# Mutations at the interface of a minibinder and a bacterial tRNA methyltransferase

The target is a putative bacterial tRNA (cytidine(34)-2'-O)-methyltransferase. Its binding site combines an exposed β-strand edge, neighbouring hydrophobic side chains and a rim of charged residues.

Target sequence: MALHVALVEPQIPPNTGNIARLCAATGTPLHLVEPLGFSLDAPEVKRAGLDYWDAVDLWMHRDWHAFRDVVSRDRCLYFSAHAERSFWTAPYHDRAVLVFGNESDGLPDRIREKHADRLYRIPMLDTVRSLNLATAVGIVLYEALRQQGWGDGPPPHR

Starting binder, 63 residues: SSDADAREFVARILEFAPKARAYQVSADGSDLEPLNPAITPAEVEEARREPRVFRDNRDPDRD

In silico complex, binder last:
């Protein structure tokens, strides 16, 4: 009974590290959909999530198509600054997968267009174009947890 | 390619988080490949069973 977070083609190691910390703190499995924007000579990831990677269930997917072969349509909720619907209204059901785009381009156009009926945004003033990816994941994940009955900690389960 | 990228990314993680639980999911969803050699077969089987990514391997709406 856990929410999942999926990052499509993440580009910036510190954001992924901060999201890993968040996932460790909430028992949230983390999915990364390749390609990753990190070069083979990527900056040291010691600072980004160093102490928390041991506590993360990490799932690597070769591309979006491979991810969709194993994660059913009914589980996926998509988050994008381009959406019309507010993230407050998303149906955060059991085992939902919260899908986010990358820092440079957001969700690829084909994904956003195909799943427009499952696309939600965090409301914000026009003074900014978007939120930092790790910030957006944190906001959405905790609203989802709140709706699932997190009070002072995870709800009782078997 | 992307397989090499995933192994290299996880290899860097394992240098400072040697117990990291990381899996690569096969393209058809039929198999999990542990990316940390310390992951046991029993742990792979548990990963397959708990609220599973693999509930529906046929999704006609995939991209």
């Amino acid at each position: 009974m856990a929410l999942h977070v999926a990052l499509v083609e993440p580009q910036i190691p510190p954001n992924t590290g901060n999201i890993a910390r968040l996932c460790a703190a909430t028992g949230t499995p983390l999915h990364l959909v390749e390609p990753l924007g990190f070069s083979l000579d990527a900056p040291e990831v010691k600072r980004a999530g160093l102490d928390y990677w041991d506590a993360v269930d990490l799932w690597m997917h070769r591309d979006w198509h491979a991810f969709r072969d194993v994660v059913s349509r009914d589980r996926c909720l998509y988050f994008s600054a381009h959406a019309e619907r507010s993230f407050w209204t998303a149906p955060y059901h059991d085992r939902a997968v919260l899908v986010f785009g990358n820092e440079s381009d957001g969700l690829p156009d084909r994904i956003r267009e195909k799943h427009a009926d499952r696309l939600y945004r965090i409301p914000m003033l026009d003074t900014v174009r978007s939120l930092n990816l790790a910030t957006a994941v944190g906001i959405v994940l905790y609203e989802a947890l709140r709706q699932q009955g997190w009070g002072d900690g995870p709800p009782p389960h078997r | 390619s992307s397989d090499a990228d995933a192994r290299e990314f996880v290899a860097r993680i394992l240098e400072f988080a040697p117990k990291a639980r990381a899996y690569q999911v096969s393209a058809d969803g039929s198999d999990l490949e542990p990316l940390n050699p310390a992951i046991t077969p029993a742990e792979v089987e548990e990963a397959r069973r708990e609220p599973r990514v693999f509930r529906d391997n046929r999704d006609p709406d995939r991209d």

The binder's first strand pairs with target Leu58 and Met60, while its first helix lies against target Leu36, Phe38, Leu40 and Trp53. Its second helix and tail reach the region around target Trp59 and Val70. All structures and changes in binding reported here are predicted, not measured. Each round mutates the working design, the best variant up to that point.

## Round 1: Val53→Ser/Arg55→Glu

Swap in Val53→Ser/Arg55→Glu and the binder is predicted to bind much like the starting design. In the second helix, Val53 rests against target His31 and Trp59, whereas serine only grazes target Arg75 and Arg95. Binder Arg55 has no stable partner, and glutamate there lies near the like charge of target Asp74. Gains elsewhere, including a tail salt bridge to target Arg110, may compensate. Neither mutation is kept.

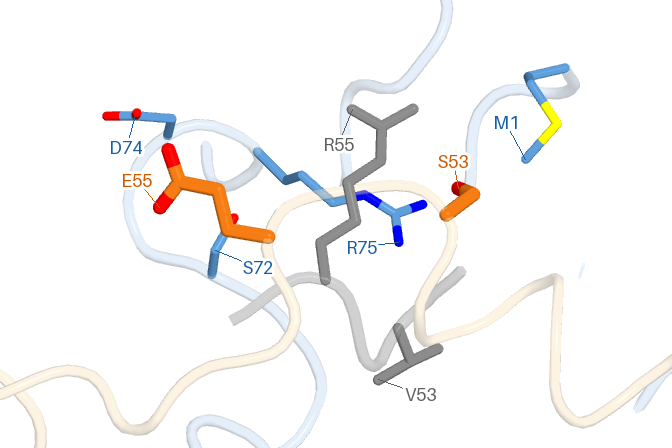
Val53→Ser/Arg55→Glu, with the old binder overlaid on the new pose, old side chains in gray, new ones in orange, and target Met1, Ser72, Asp74 and Arg75 in blue. Throughout, dashed lines are the polar contacts of just the one model drawn; the text follows the consensus of the predictions, so the two can differ.

## Round 2: Glu8→Tyr

Evaluated with Glu8→Tyr, the binder is expected to bind about as strongly as the working design. Both side chains lean from the first helix onto target Leu40, so the aromatic ring appears to offer little beyond what the carbon stem of glutamate supplies. Glu8 stays.

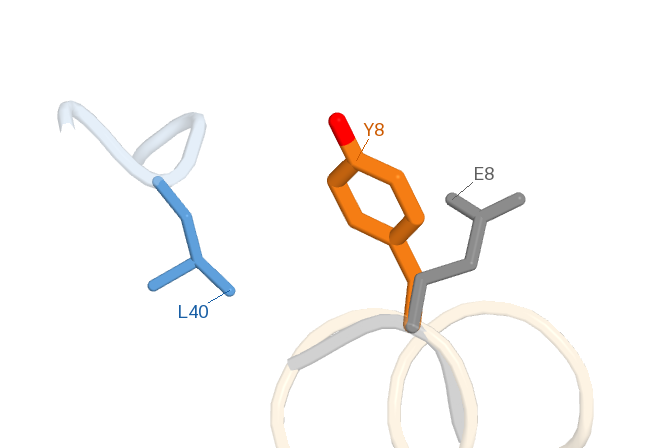
Glu8→Tyr beside target Leu40.

## Round 3: Ser2→Asp

Where Ser2→Asp is made, predicted affinity is preserved. This residue, in the binder's N-terminal loop, brushes target Glu34 as serine and has no lasting contact as aspartate, which suggests little is at stake here. Ser2 remains.

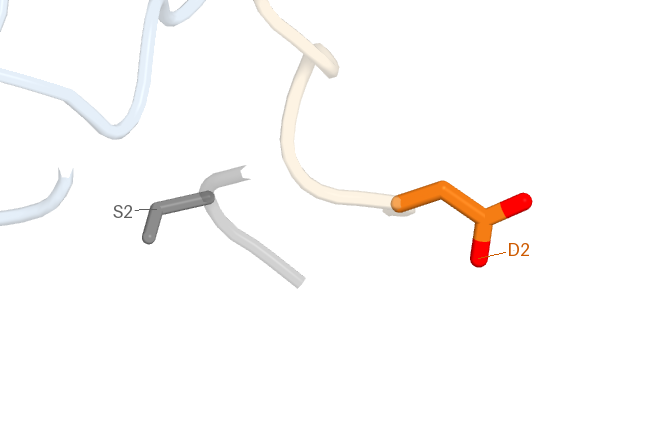
Ser2→Asp, with the old binder overlaid on the new pose and no target residue near enough to draw.

## Round 4: Ala20→Leu/Phe54→Leu

Swap in Ala20→Leu/Phe54→Leu and the design ends up a stronger predicted binder. Ala20, in the loop before the first strand, offers only a backbone hydrogen bond to target Asp54. Leucine keeps it and reaches target Trp53, Val56 and Leu58. In the second helix, Phe54 lies against target Trp59 and Val70, while its replacement only skims Val70.

Added hydrophobic burial at position 20 is a plausible cause, although the two effects are not separated. Both mutations enter the working design.

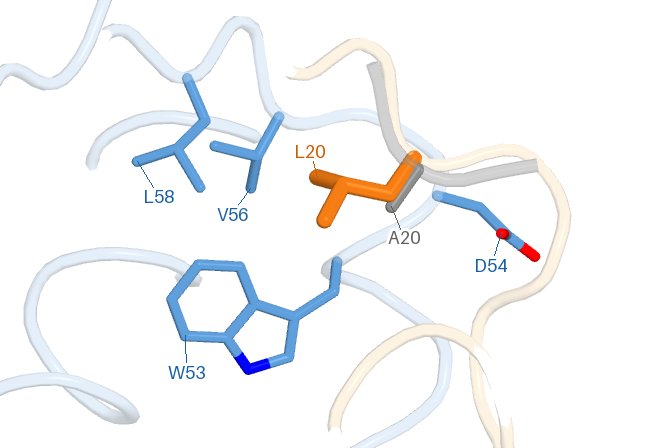
Ala20→Leu with target Trp53, Asp54, Val56 and Leu58.

## Round 5: Asp5→Phe

Evaluated with Asp5→Phe, the binder is predicted to bind more strongly than the working design. Aspartate in the first helix places a negative charge near target Glu34. Phenylalanine instead settles against Glu34 and the target's Leu36 and Leu40. The gain probably reflects both relief of repulsion and coverage of a hydrophobic loop. Phe5 is carried forward.

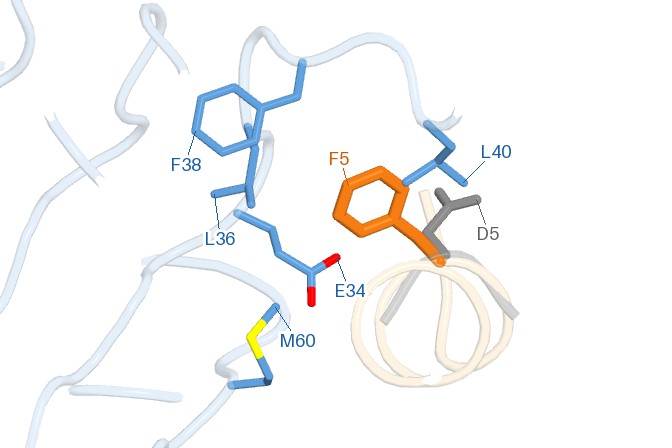
Asp5→Phe with target Glu34, Leu36, Phe38, Leu40 and Met60.

## Round 6: Glu50→Gln/Arg55→Gln

Where Glu50→Gln/Arg55→Gln is made, computed affinity holds level. In the second helix, position 50 loses a marginal contact with target Met1, and position 55 trades packing against target Asp69 and Val70 for a faint touch on Arg95. New hydrogen bonds from the binder's tail to the backbone of target Ser72 and Arg73 may offset the loss. The pair is set aside.

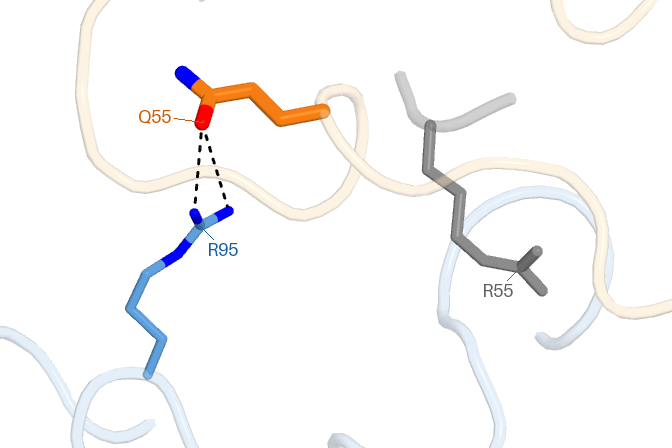
Arg55→Gln near target Arg95, with the old binder overlaid on the new pose.

## Round 7: Asp61→Ala

Swap in Asp61→Ala and modelled binding ends up much like that of the working design. In the tail, Asp61 lies against target Arg73 and hydrogen-bonds through its backbone to target Arg68. The alanine backbone bonds to target Lys114 instead, suggesting that the tail can exchange partners at little cost. Asp61 is retained.

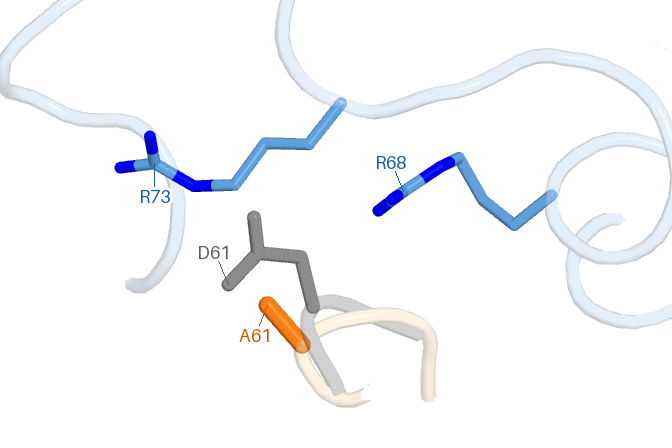
Asp61→Ala with target Arg68 and Arg73.

## Round 8: Arg52→Glu

The Arg52→Glu variant is expected to bind about as strongly as the working design. Arginine in the second helix makes only glancing contact with target Val70, Val71 and Arg75, whereas glutamate forms a salt bridge with target Arg95. The charges match, but the cost of shedding water may cancel the attraction. The mutation is not adopted.

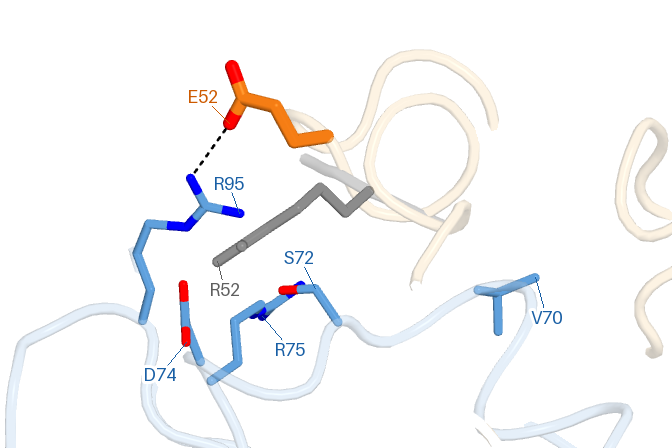
Arg52→Glu with target Val70, Ser72, Asp74, Arg75 and Arg95.

## Round 9: Lys19→Asp

Where Lys19→Asp is made, predicted affinity is maintained. Either loop residue touches target Asp54 and hydrogen-bonds to it through the backbone. Aspartate brings like charges together without an evident penalty, so the main chain seems to matter more here than the side chain. Lys19 stays.

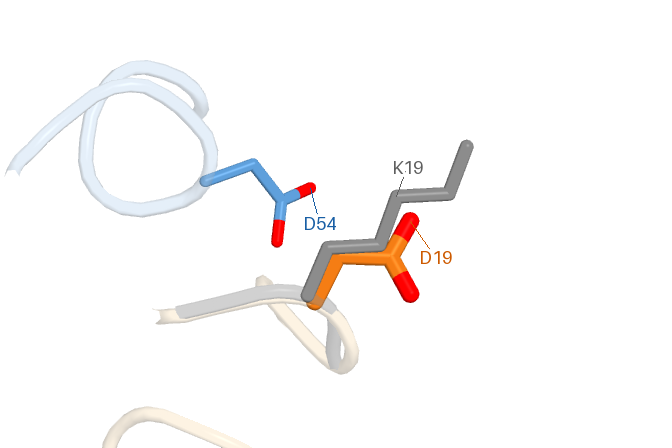
Lys19→Asp beside target Asp54.

## Round 10: Arg21→Asn

Swap in Arg21→Asn and the binder is predicted to match the working design. On the first strand, a salt bridge to target Asp57 becomes a hydrogen bond, while backbone pairing with target Leu58 persists. A neutral polar partner for Asp57 appears sufficient. The working design keeps Arg21.

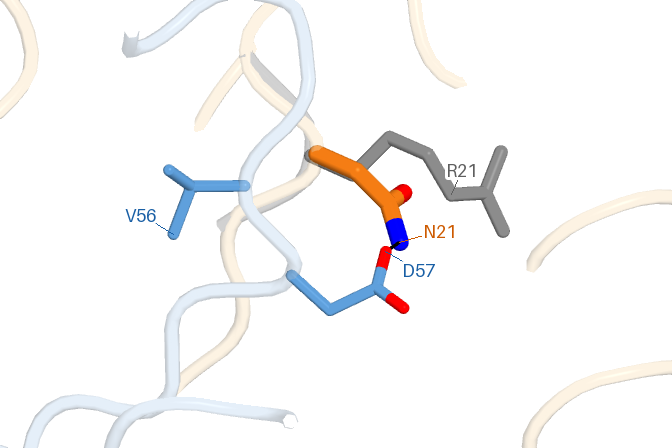
Arg21→Asn with target Val56 and Asp57.

## Round 11: Arg12→Ser/Glu50→Ala

Evaluated with Arg12→Ser/Glu50→Ala, the binder is predicted to bind more weakly than the working design. From the first helix, Arg12 lies along target Leu40, hydrogen-bonds to its backbone and forms a salt bridge with target Asp41. Serine scarcely reaches target Leu40 and Lys46. At position 50, alanine gives up only a slight contact with target Met1.

Losing the long, charged arginine is the likelier cause, although neither mutation is tested alone. Both are dropped.

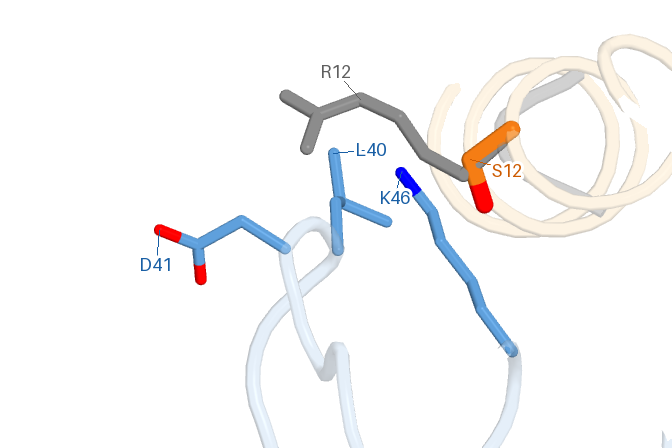
Arg12→Ser with target Leu40, Asp41 and Lys46.

## Round 12: Leu20→Val

Where Leu20→Val is made, modelled affinity is preserved. The shorter side chain still meets target Trp53 but withdraws from Val56 and Leu58, while neighbouring binder Arg21 gains a backbone hydrogen bond with target Val56. Leucine's full reach therefore seems unnecessary, perhaps because contact with Trp53 suffices or the new bond compensates. Leu20 remains.

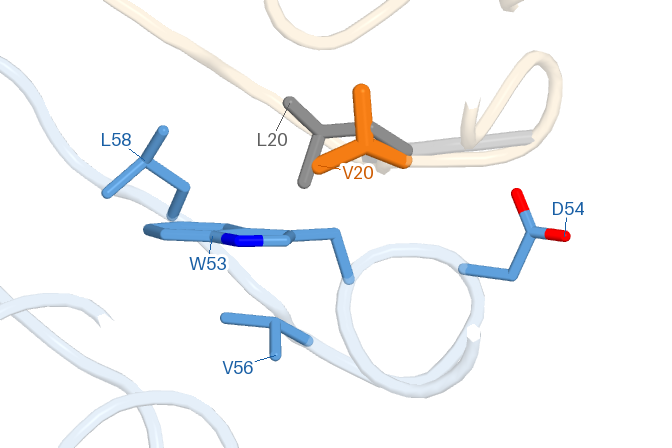
Leu20→Val with target Trp53, Asp54, Val56 and Leu58.

## Round 13: Ile13→Trp

Swap in Ile13→Trp and the design ends up a far weaker predicted binder. Isoleucine in the first helix sits against target Trp53. Tryptophan touches target Val45 and Lys46 as well, while binder Gln24 loses contact with target Arg62. The contacts alone do not explain so large a drop, but the bulky ring may crowd a space suited to a smaller residue. Ile13 is retained.

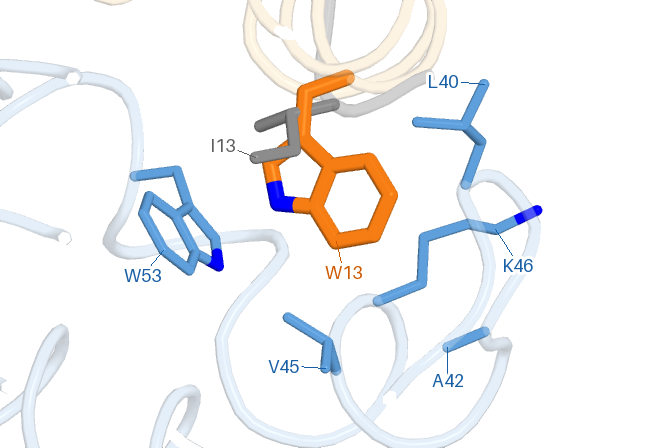
Ile13→Trp with target Leu40, Ala42, Val45, Lys46 and Trp53.

## Round 14: Asp63→Gly

The Asp63→Gly variant is computed to bind about as strongly as the working design. The binder's last residue only brushes target His65 and Lys114 at this stage, and glycine makes no persistent contact, so there appears to be little to lose. Asp63 stays.

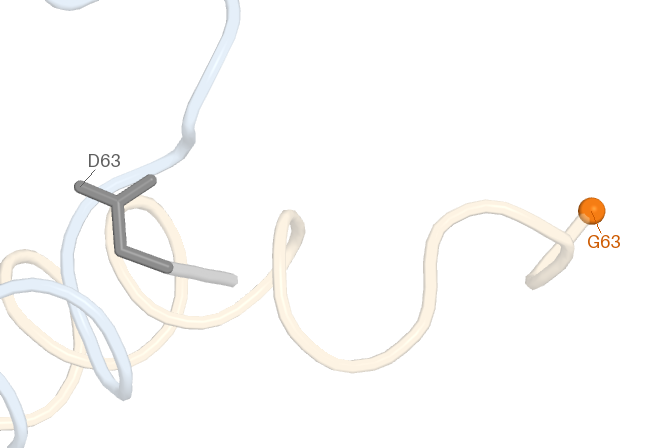
Asp63→Gly, with the old binder overlaid on the new pose and no target residue within drawing range.

## Round 15: Pro51→His

Where Pro51→His is made, predicted affinity climbs. Proline in the second helix contacts target Met1 and Arg95, whereas histidine lies against target Trp59 and Val70. Binder Tyr23 and Val53 give up their contacts with Trp59, and the first strand gains backbone hydrogen bonds with target Val56 and Met60.

The flat histidine ring may suit the tryptophan surface, and removing proline may also let the backbone settle differently. His51 joins the working design.

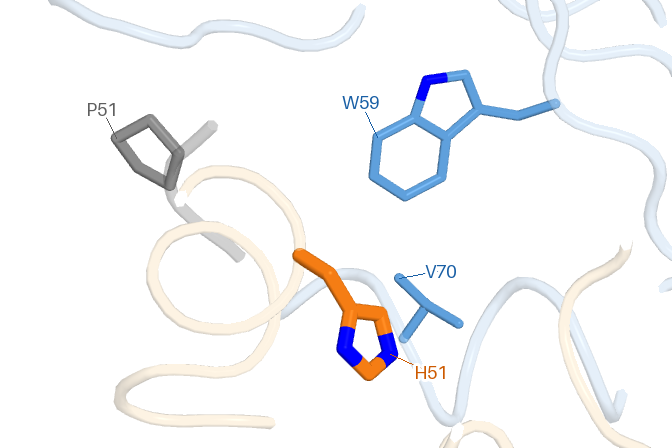
Pro51→His with target Trp59 and Val70, the old binder overlaid on the new pose.

## Round 16: Leu20→Val/Val25→Glu

Swap in Leu20→Val/Val25→Glu and predicted binding ends up far weaker. The variant cannot be placed reliably on the target, so its contacts are unknown. In the working design, Leu20 meets target Trp53, Val56 and Leu58, while Val25 on the first strand nestles among target Trp59, His61 and Val70 and pairs with the Met60 backbone.

Leu20→Val alone is tolerated in round 12, before His51 is added, which points to Val25→Glu. Burying a charge in that largely nonpolar spot would probably be costly. Neither mutation is kept.

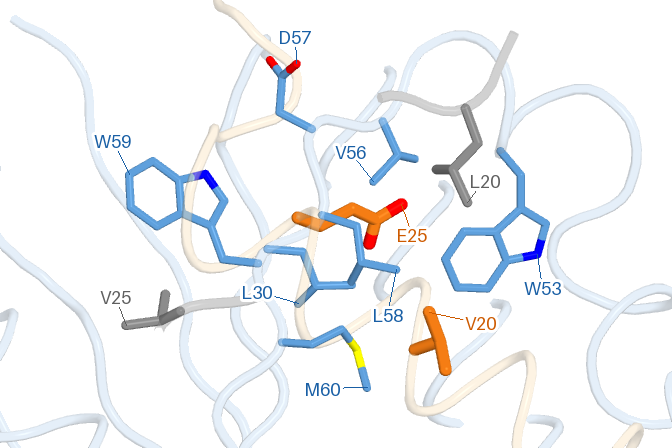
Leu20→Val/Val25→Glu overlaid on the earlier design's pose, with target Leu30, Trp53 and Val56 through Met60.

## The final design

The best variant in the series carries Asp5→Phe/Ala20→Leu/Pro51→His/Phe54→Leu. It is predicted to bind far more strongly than the starting design, and its interface is modelled with confidence.

Final sequence: SSDAFAREFVARILEFAPKLRAYQVSADGSDLEPLNPAITPAEVEEARREHRVLRDNRDPDRD

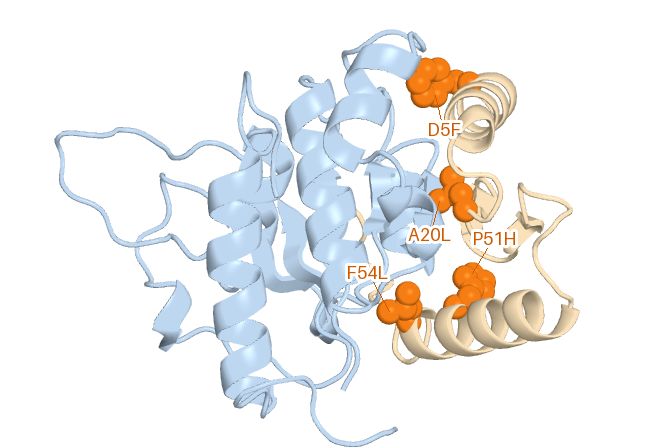
The whole final complex, with the target in pale blue, the binder in pale orange and side chains that differ from the start as orange spheres.

## What the target wants from a binder

The predictions favor a binder strand, residues 21 to 25, paired with the backbone of target Val56, Leu58 and Met60 and flanked by hydrophobic contacts. On the first helix, they favor aromatic residues at positions 5 and 9 over target Leu36 and Leu40, a moderately sized aliphatic residue at 13 against target Trp53, and probably arginine at 12. Leucine or valine serves at loop position 20. Around target Trp59 and Val70, the favored binder residues are valine at 25 and histidine at 51.

The predictions argue against tryptophan at binder position 13, aspartate at 5 and, less directly, glutamate at 25 or a short side chain at 12. The substitutions tried at positions 2, 8, 19, 21, 52, 61 and 63 leave expected affinity about level, even when a salt bridge is made or lost. Overall, the predictions favor well-fitted coverage of the target's hydrophobic patches over additional charge pairs at the rim.